# Designing a minibinder around a proline loop

A proline sat at the heart of this site, in a loop just past the first helix of the target, a bacterial pyridoxamine 5'-phosphate oxidase family protein. The binder, a 67-residue miniprotein, met the site with its first two helices.

Target sequence: MLEPKLIEILTTPPDAAVAIATQGRGGAHLVNSWNSYIEVYEGDKLLVPVGRMEQTEKNLREDPRILVTICHRDVEGWHYKGTGFLIRGEGVFVKEGPPYEIIKGRFPWARAALVIKVGEVEQTL

Starting binder: SMTPEEVDAYFDVHMKALDRALKQDPESQRFVIDKALRFLARNYESLGPDRRKSLLKAIRAVAKALN

All structures and binding effects described here were computed, and none was measured. Each design was made from the best one so far, the incumbent, and compared with it.

## The target's N-terminus and proline loop

The first design combined Y10Q and Q24A. The binder's Y10 had rested against the target's M1 and I7 and hydrogen-bonded to its L2 backbone, while Q24 grazed the loop proline, P13. Predicted binding was about the same, so the start remained the incumbent. Q10 kept only I7 and A24 had no steady contact, suggesting that the tyrosine's hydrogen bond was dispensable here.

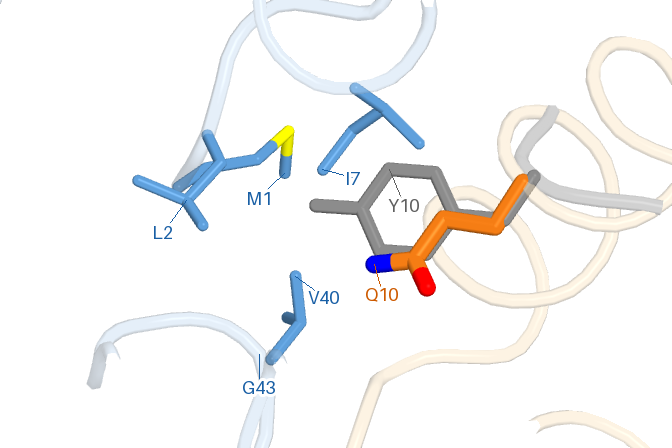
Y10Q beside the target's M1, L2 and I7, with the old side chain gray, the new one orange and target residues blue. In every panel, a dashed line is a polar contact in that particular model; the description keeps to bonds found in a majority of the models.

Next came E6A, R20N and K35F. E6 had contacted the target's M1, R20 had brushed E8 and T12, and K35 had hydrogen-bonded to the target backbone at L10, N35, S36 and I38. Computed binding went down sharply, and no reliable bound structure emerged. K35F was the likeliest cause, since a phenyl ring cannot donate hydrogen bonds to backbone carbonyls, but it was not tested alone.

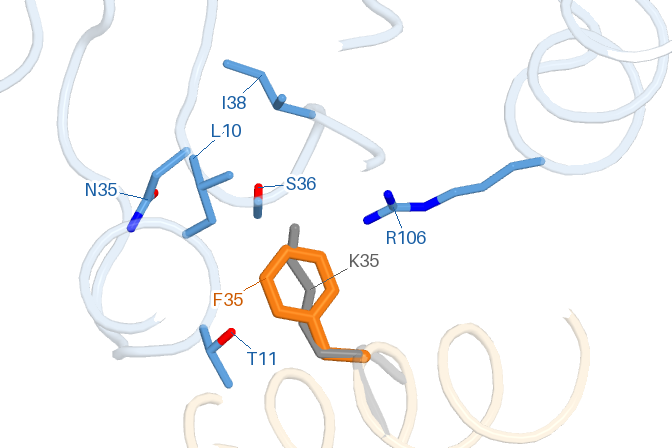
K35F laid onto the earlier design's pose, near the target's L10, N35, S36 and I38.

E6M, A9Y and Q24Y replaced the glutamate that hydrogen-bonded to the target's M1 backbone and two residues lying lightly against its P4 and P13. The design was predicted to bind far worse and could not be placed with confidence. The tyrosines may have crowded the edges of the interface.

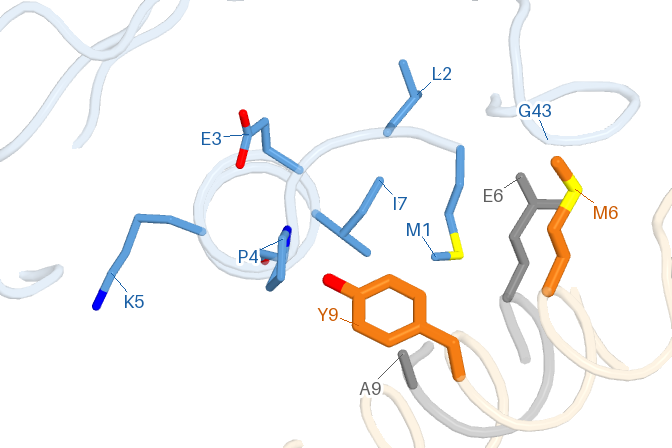
E6M and A9Y near the target's M1, L2 and P4.

F31R was tried alone. The phenylalanine had nestled among the target's T11, T12, P13, D15, N35 and S36. Predicted binding was much weaker, with no dependable binding mode. This hollow apparently suited a flat, nonpolar ring better than a flexible, charged side chain, even with the acidic D15 nearby.

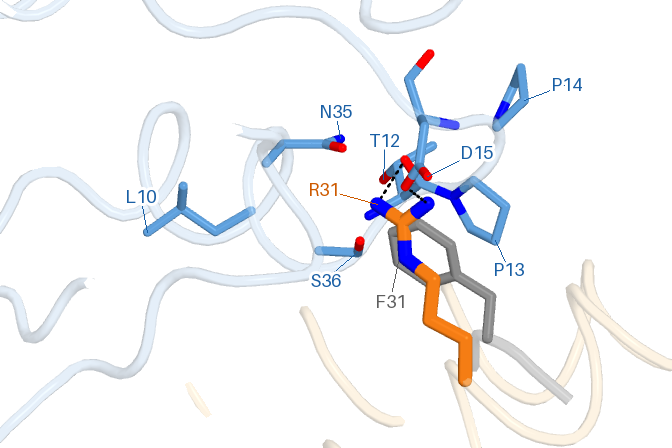
F31R among the target's T12, P13, D15, N35 and S36.

Another design joined F31R to Y10T and K35R, also altering the tyrosine by the target's N-terminus and the lysine bonded to its backbone. The predicted effect was strongly negative, and the pose was again uncertain. F31R alone had done as much, so little could be learned about its companions.

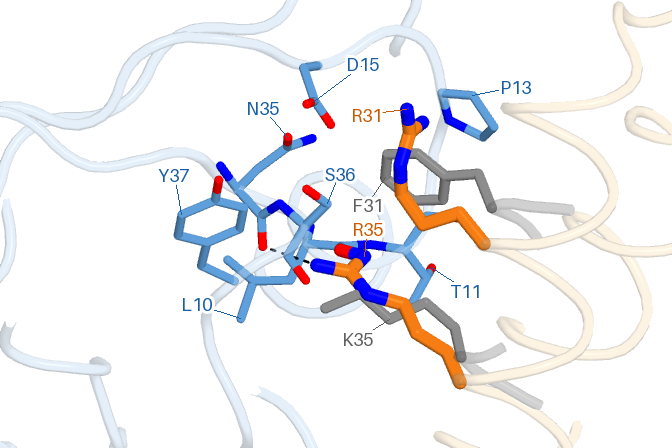
K35R and F31R near the target's L10, T11, P13, N35 and S36.

## The rim and the binder's outer surface

D34S removed the binder's salt bridge to the target's R106. Computed binding held roughly level, and the incumbent stayed. S34 found no lasting partner, while the binder's R20 paired with the target's E8. Either that pairing compensated or the original bridge was worth little, as is common where water competes for charges.

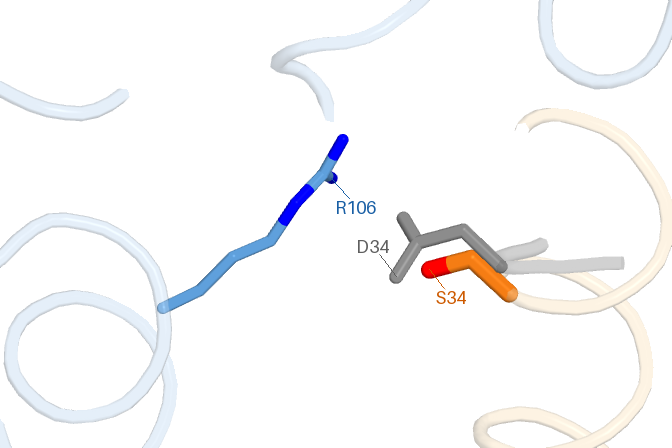
D34S beside the target's R106.

D19K and A36S changed two binder residues with no steady hold on the target. The design was predicted to bind better and became the incumbent. Neither new side chain engaged the target, and both E6's hydrogen bond and Y10's contact with the target's M1 disappeared. The contacts did not explain the gain.

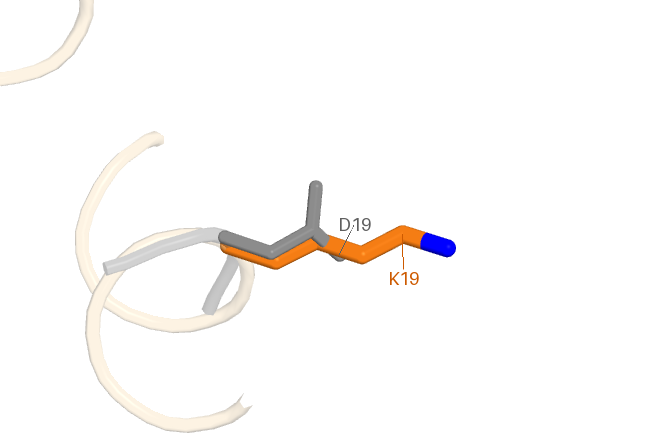
D19K, with no target residue close enough to be drawn.

## The first helix and its neighbors

E6A now came alone, trimming a glutamate that by this point simply leaned on the target's M1. Computed binding went up, and the substitution was carried forward. A6 still touched M1, and the binder's M2 added a contact with the target's E42. A small, helix-favoring residue probably met the methionine adequately without bringing a charge along.

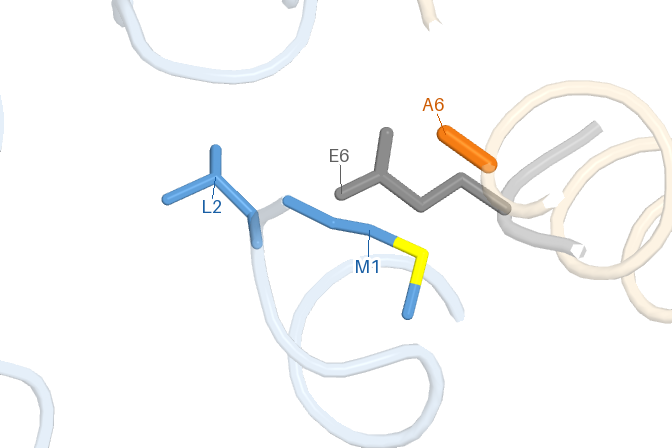
E6A next to the target's M1 and L2.

M2Q, V32T and D34N followed. M2 had lain against the target's E42 and G43, V32 had covered P13, and D34 had paired with R106. This was expected to be a much weaker binder, and it had no trustworthy pose. Because losing D34 had been tolerated earlier, suspicion fell on making the two nonpolar residues polar.

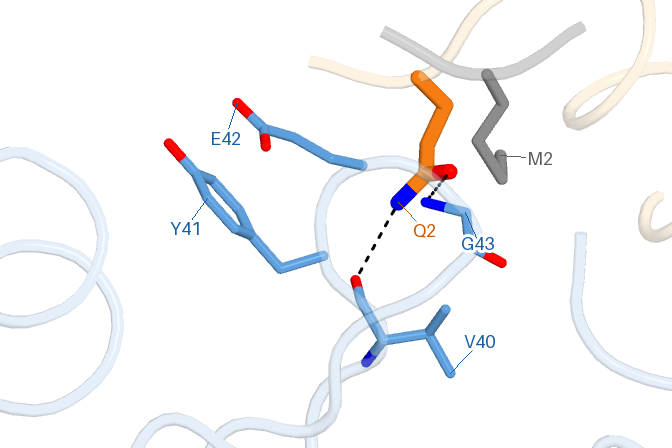
M2Q near the target's V40, Y41, E42 and G43.

The next design carried Y10M, V13I and R38D. Y10 had contacted the target's M1, L2 and I7, V13 had touched I7 and E8, and R38 had formed a salt bridge with E39 while lying along R106. Predicted binding was weaker. I13 reached further, to P4 and T11, but M10 kept only I7, and D38 put a negative charge beside the target's E39. That repulsion may have contributed, even though the binder's K35 now paired with E39.

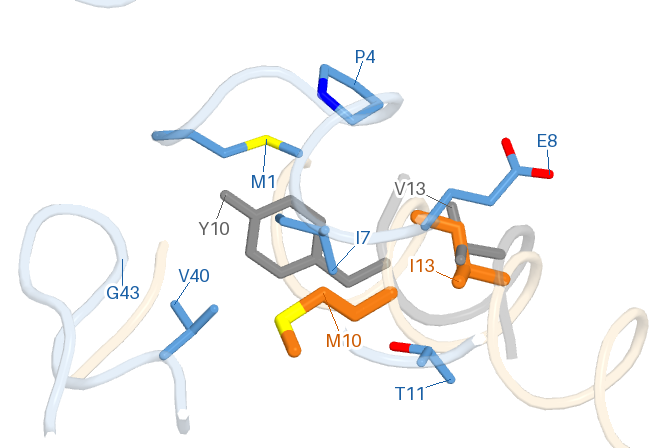
V13I and Y10M near the target's M1, P4, I7, E8 and T11.

E5A, A6G and A17P altered the first helix, where E5 had skimmed the target's M1, A6 had rested on it, and A17 had just reached T11. Computed binding fell steeply. P17 touched T11 and T12, but G6 scarcely met M1, and the binder's M2 left the target's E42 and G43. Glycine and proline both tend to destabilize helices, which could have outweighed the new contacts.

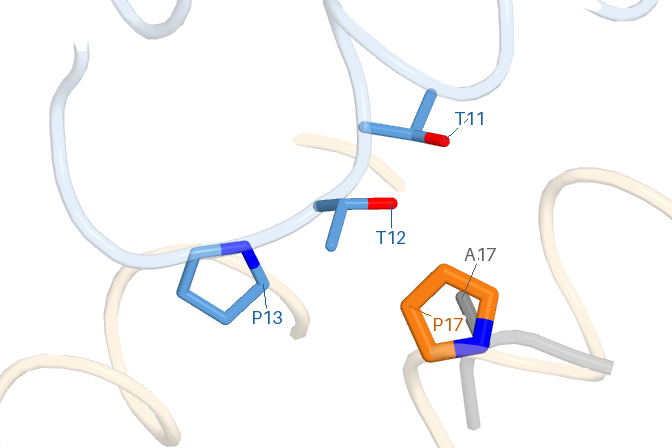
A17P beside the target's T11, T12 and P13.

M2Y, A6W and R42L replaced the binder residues lying against the target's E42 and G43, its M1, and its I102, respectively. The predicted effect was negative. W6 spread across M1, E42 and G43, Y2 had no stable contact, and L42 stayed on I102. The tryptophan seemed to take over position 2's place, and the binder's K35 lost its hydrogen bond to the target's S36 backbone, either of which might have mattered.

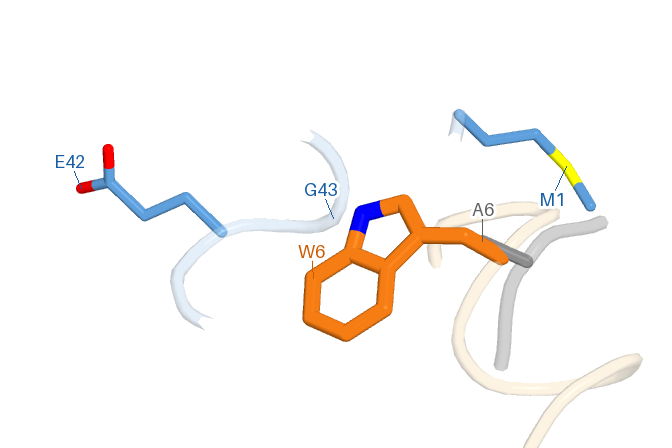
A6W against the target's M1, E42 and G43.

A17V, K23N and L66M came together. A17 had only grazed the target's T11, and the other two had no regular target contact. The result was expected to be a stronger binder and became the incumbent. V17 settled against T11, and the binder's K16 and R20 formed salt bridges with the target's E8, although K16 also approached the like-charged K5. Valine plausibly filled a small gap, but the gain belonged to the set, and N23 and M66 still stood clear of the target.

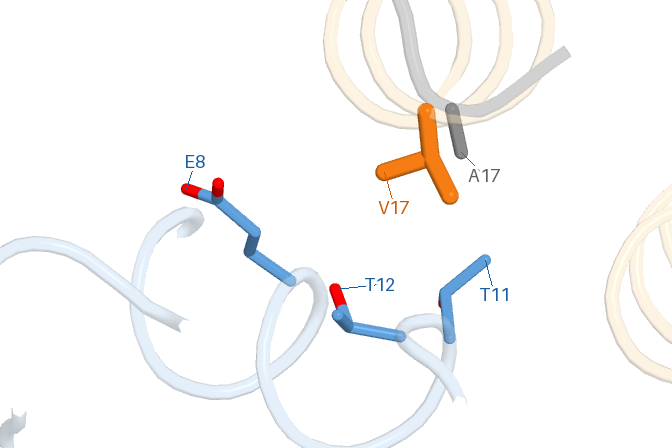
A17V near the target's E8, T11 and T12.

## The center of the interface and its flanks

Y10F, F31M and K35E changed the tyrosine bonded to the target's L2, the ring beside its P13, and the lysine bonded to its backbone. The design was predicted to bind far worse. F10 lost its hydrogen bond but touched M1, I7 and V40; M31 retained only P13 and S36; and E35 merely lay against T11. The lost backbone bonds were a likely cost, since a carboxylate cannot stand in for lysine's ammonium group among carbonyl oxygens.

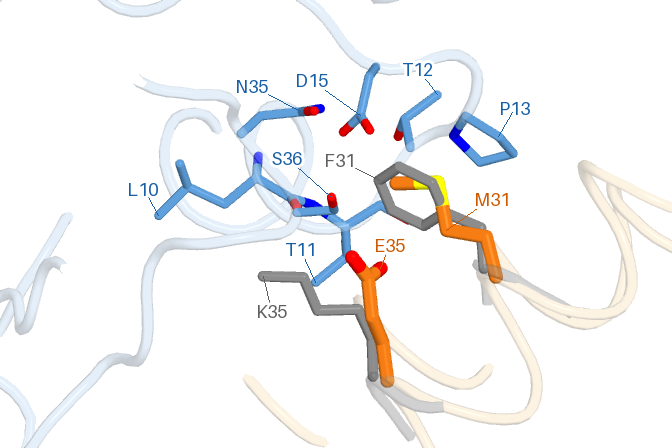
F31M and K35E near the target's L10, T11, P13, N35 and S36.

A9G, V17A and R38N replaced a light contact with the target's M1 and P4, the valine on T11, and the arginine alongside R106. Computed binding went down. N38 hydrogen-bonded to the target's E39 and removed a like-charge pairing, but A17 hardly reached T11 and the binder's R20 lost its bridge to E8. A looser first helix, now containing a glycine, may have been responsible.

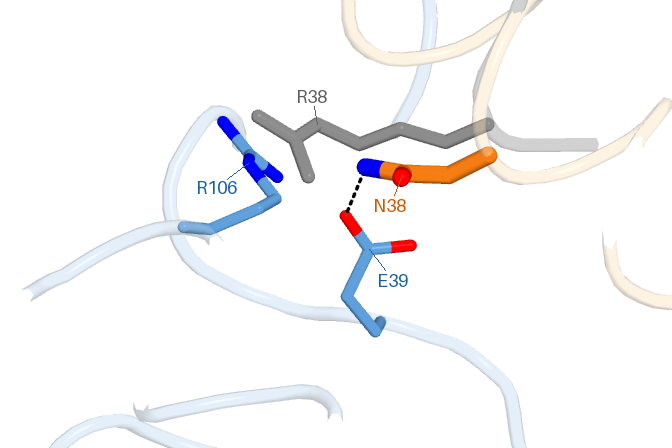
R38N with the target's E39 and R106.

Y10Q returned with R20K and S28A. Y10 had contacted the target's L2 and I7, R20 had paired with E8, and S28 had rested on P13. Predicted binding was weaker. Q10 again kept only I7, A28 stayed on P13, and K20 gave up E8 for a faint contact with the target's D74. Since Y10Q had been tolerated before, the lost salt bridge was a reasonable suspect, though the surroundings had also changed.

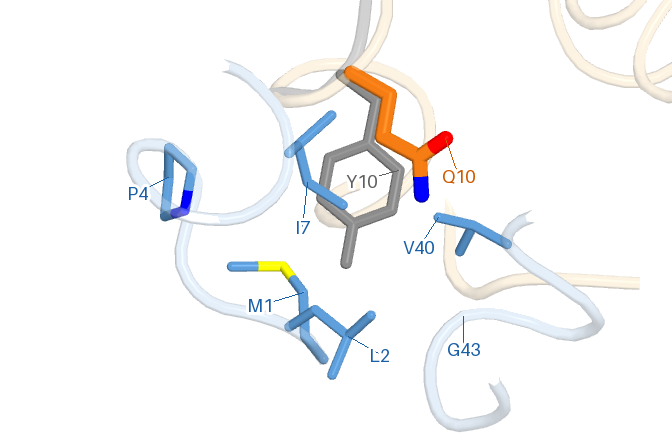
Y10Q near the target's M1, L2, P4 and I7.

Y10V and F31V shortened the aromatic residues facing the target's L2 and I7 and its proline loop. The predicted effect was heavily negative, leaving no convincing pose. Valine was probably too small to fill the space at position 31, so nonpolar character alone seemed insufficient there.

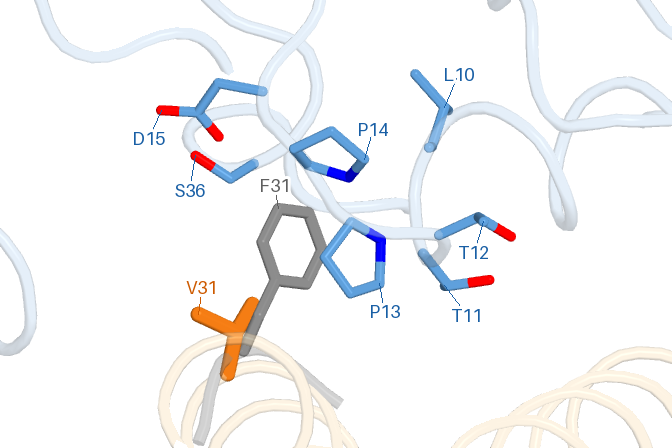
F31V near the target's T11, T12, P13, D15 and S36.

## What the target asked of a binder

The best design overall was the one that added A17V, K23N and L66M to the earlier D19K, A36S and E6A. It was predicted to bind far better than the start, with a confidently modelled interface.

Final binder: SMTPEAVDAYFDVHMKVLKRALNQDPESQRFVIDKSLRFLARNYESLGPDRRKSLLKAIRAVAKAMN

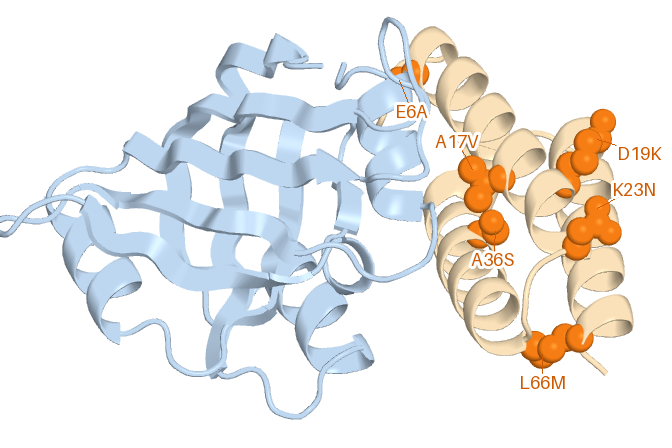
The final complex, with the target pale blue, the binder pale orange and side chains that differ from the start as orange spheres.

The predictions favored a center built on the binder's F31, an aromatic ring beside the target's P13, and K35, a hydrogen-bond donor to the target backbone at L10, N35, S36 and I38. Every design replacing either had much weaker computed binding, although only F31R was tested alone.

Around that center, they favored modest nonpolar side chains on the binder: A6 on the target's M1 and, less certainly, M2 on E42 and G43, V13 on I7, V17 on T11 and V32 on P13. Y10 covered L2 and I7 but was not always needed. Basic residues suited the target's acids, with K16 and R20 facing E8 and R42 facing E39, whereas D34's bridge to R106 appeared optional.

On the evidence of combined substitutions, the predictions argued against glycine or proline in the first helix, bulky aromatics at the edges, and acidic residues at binder positions 35 and 38.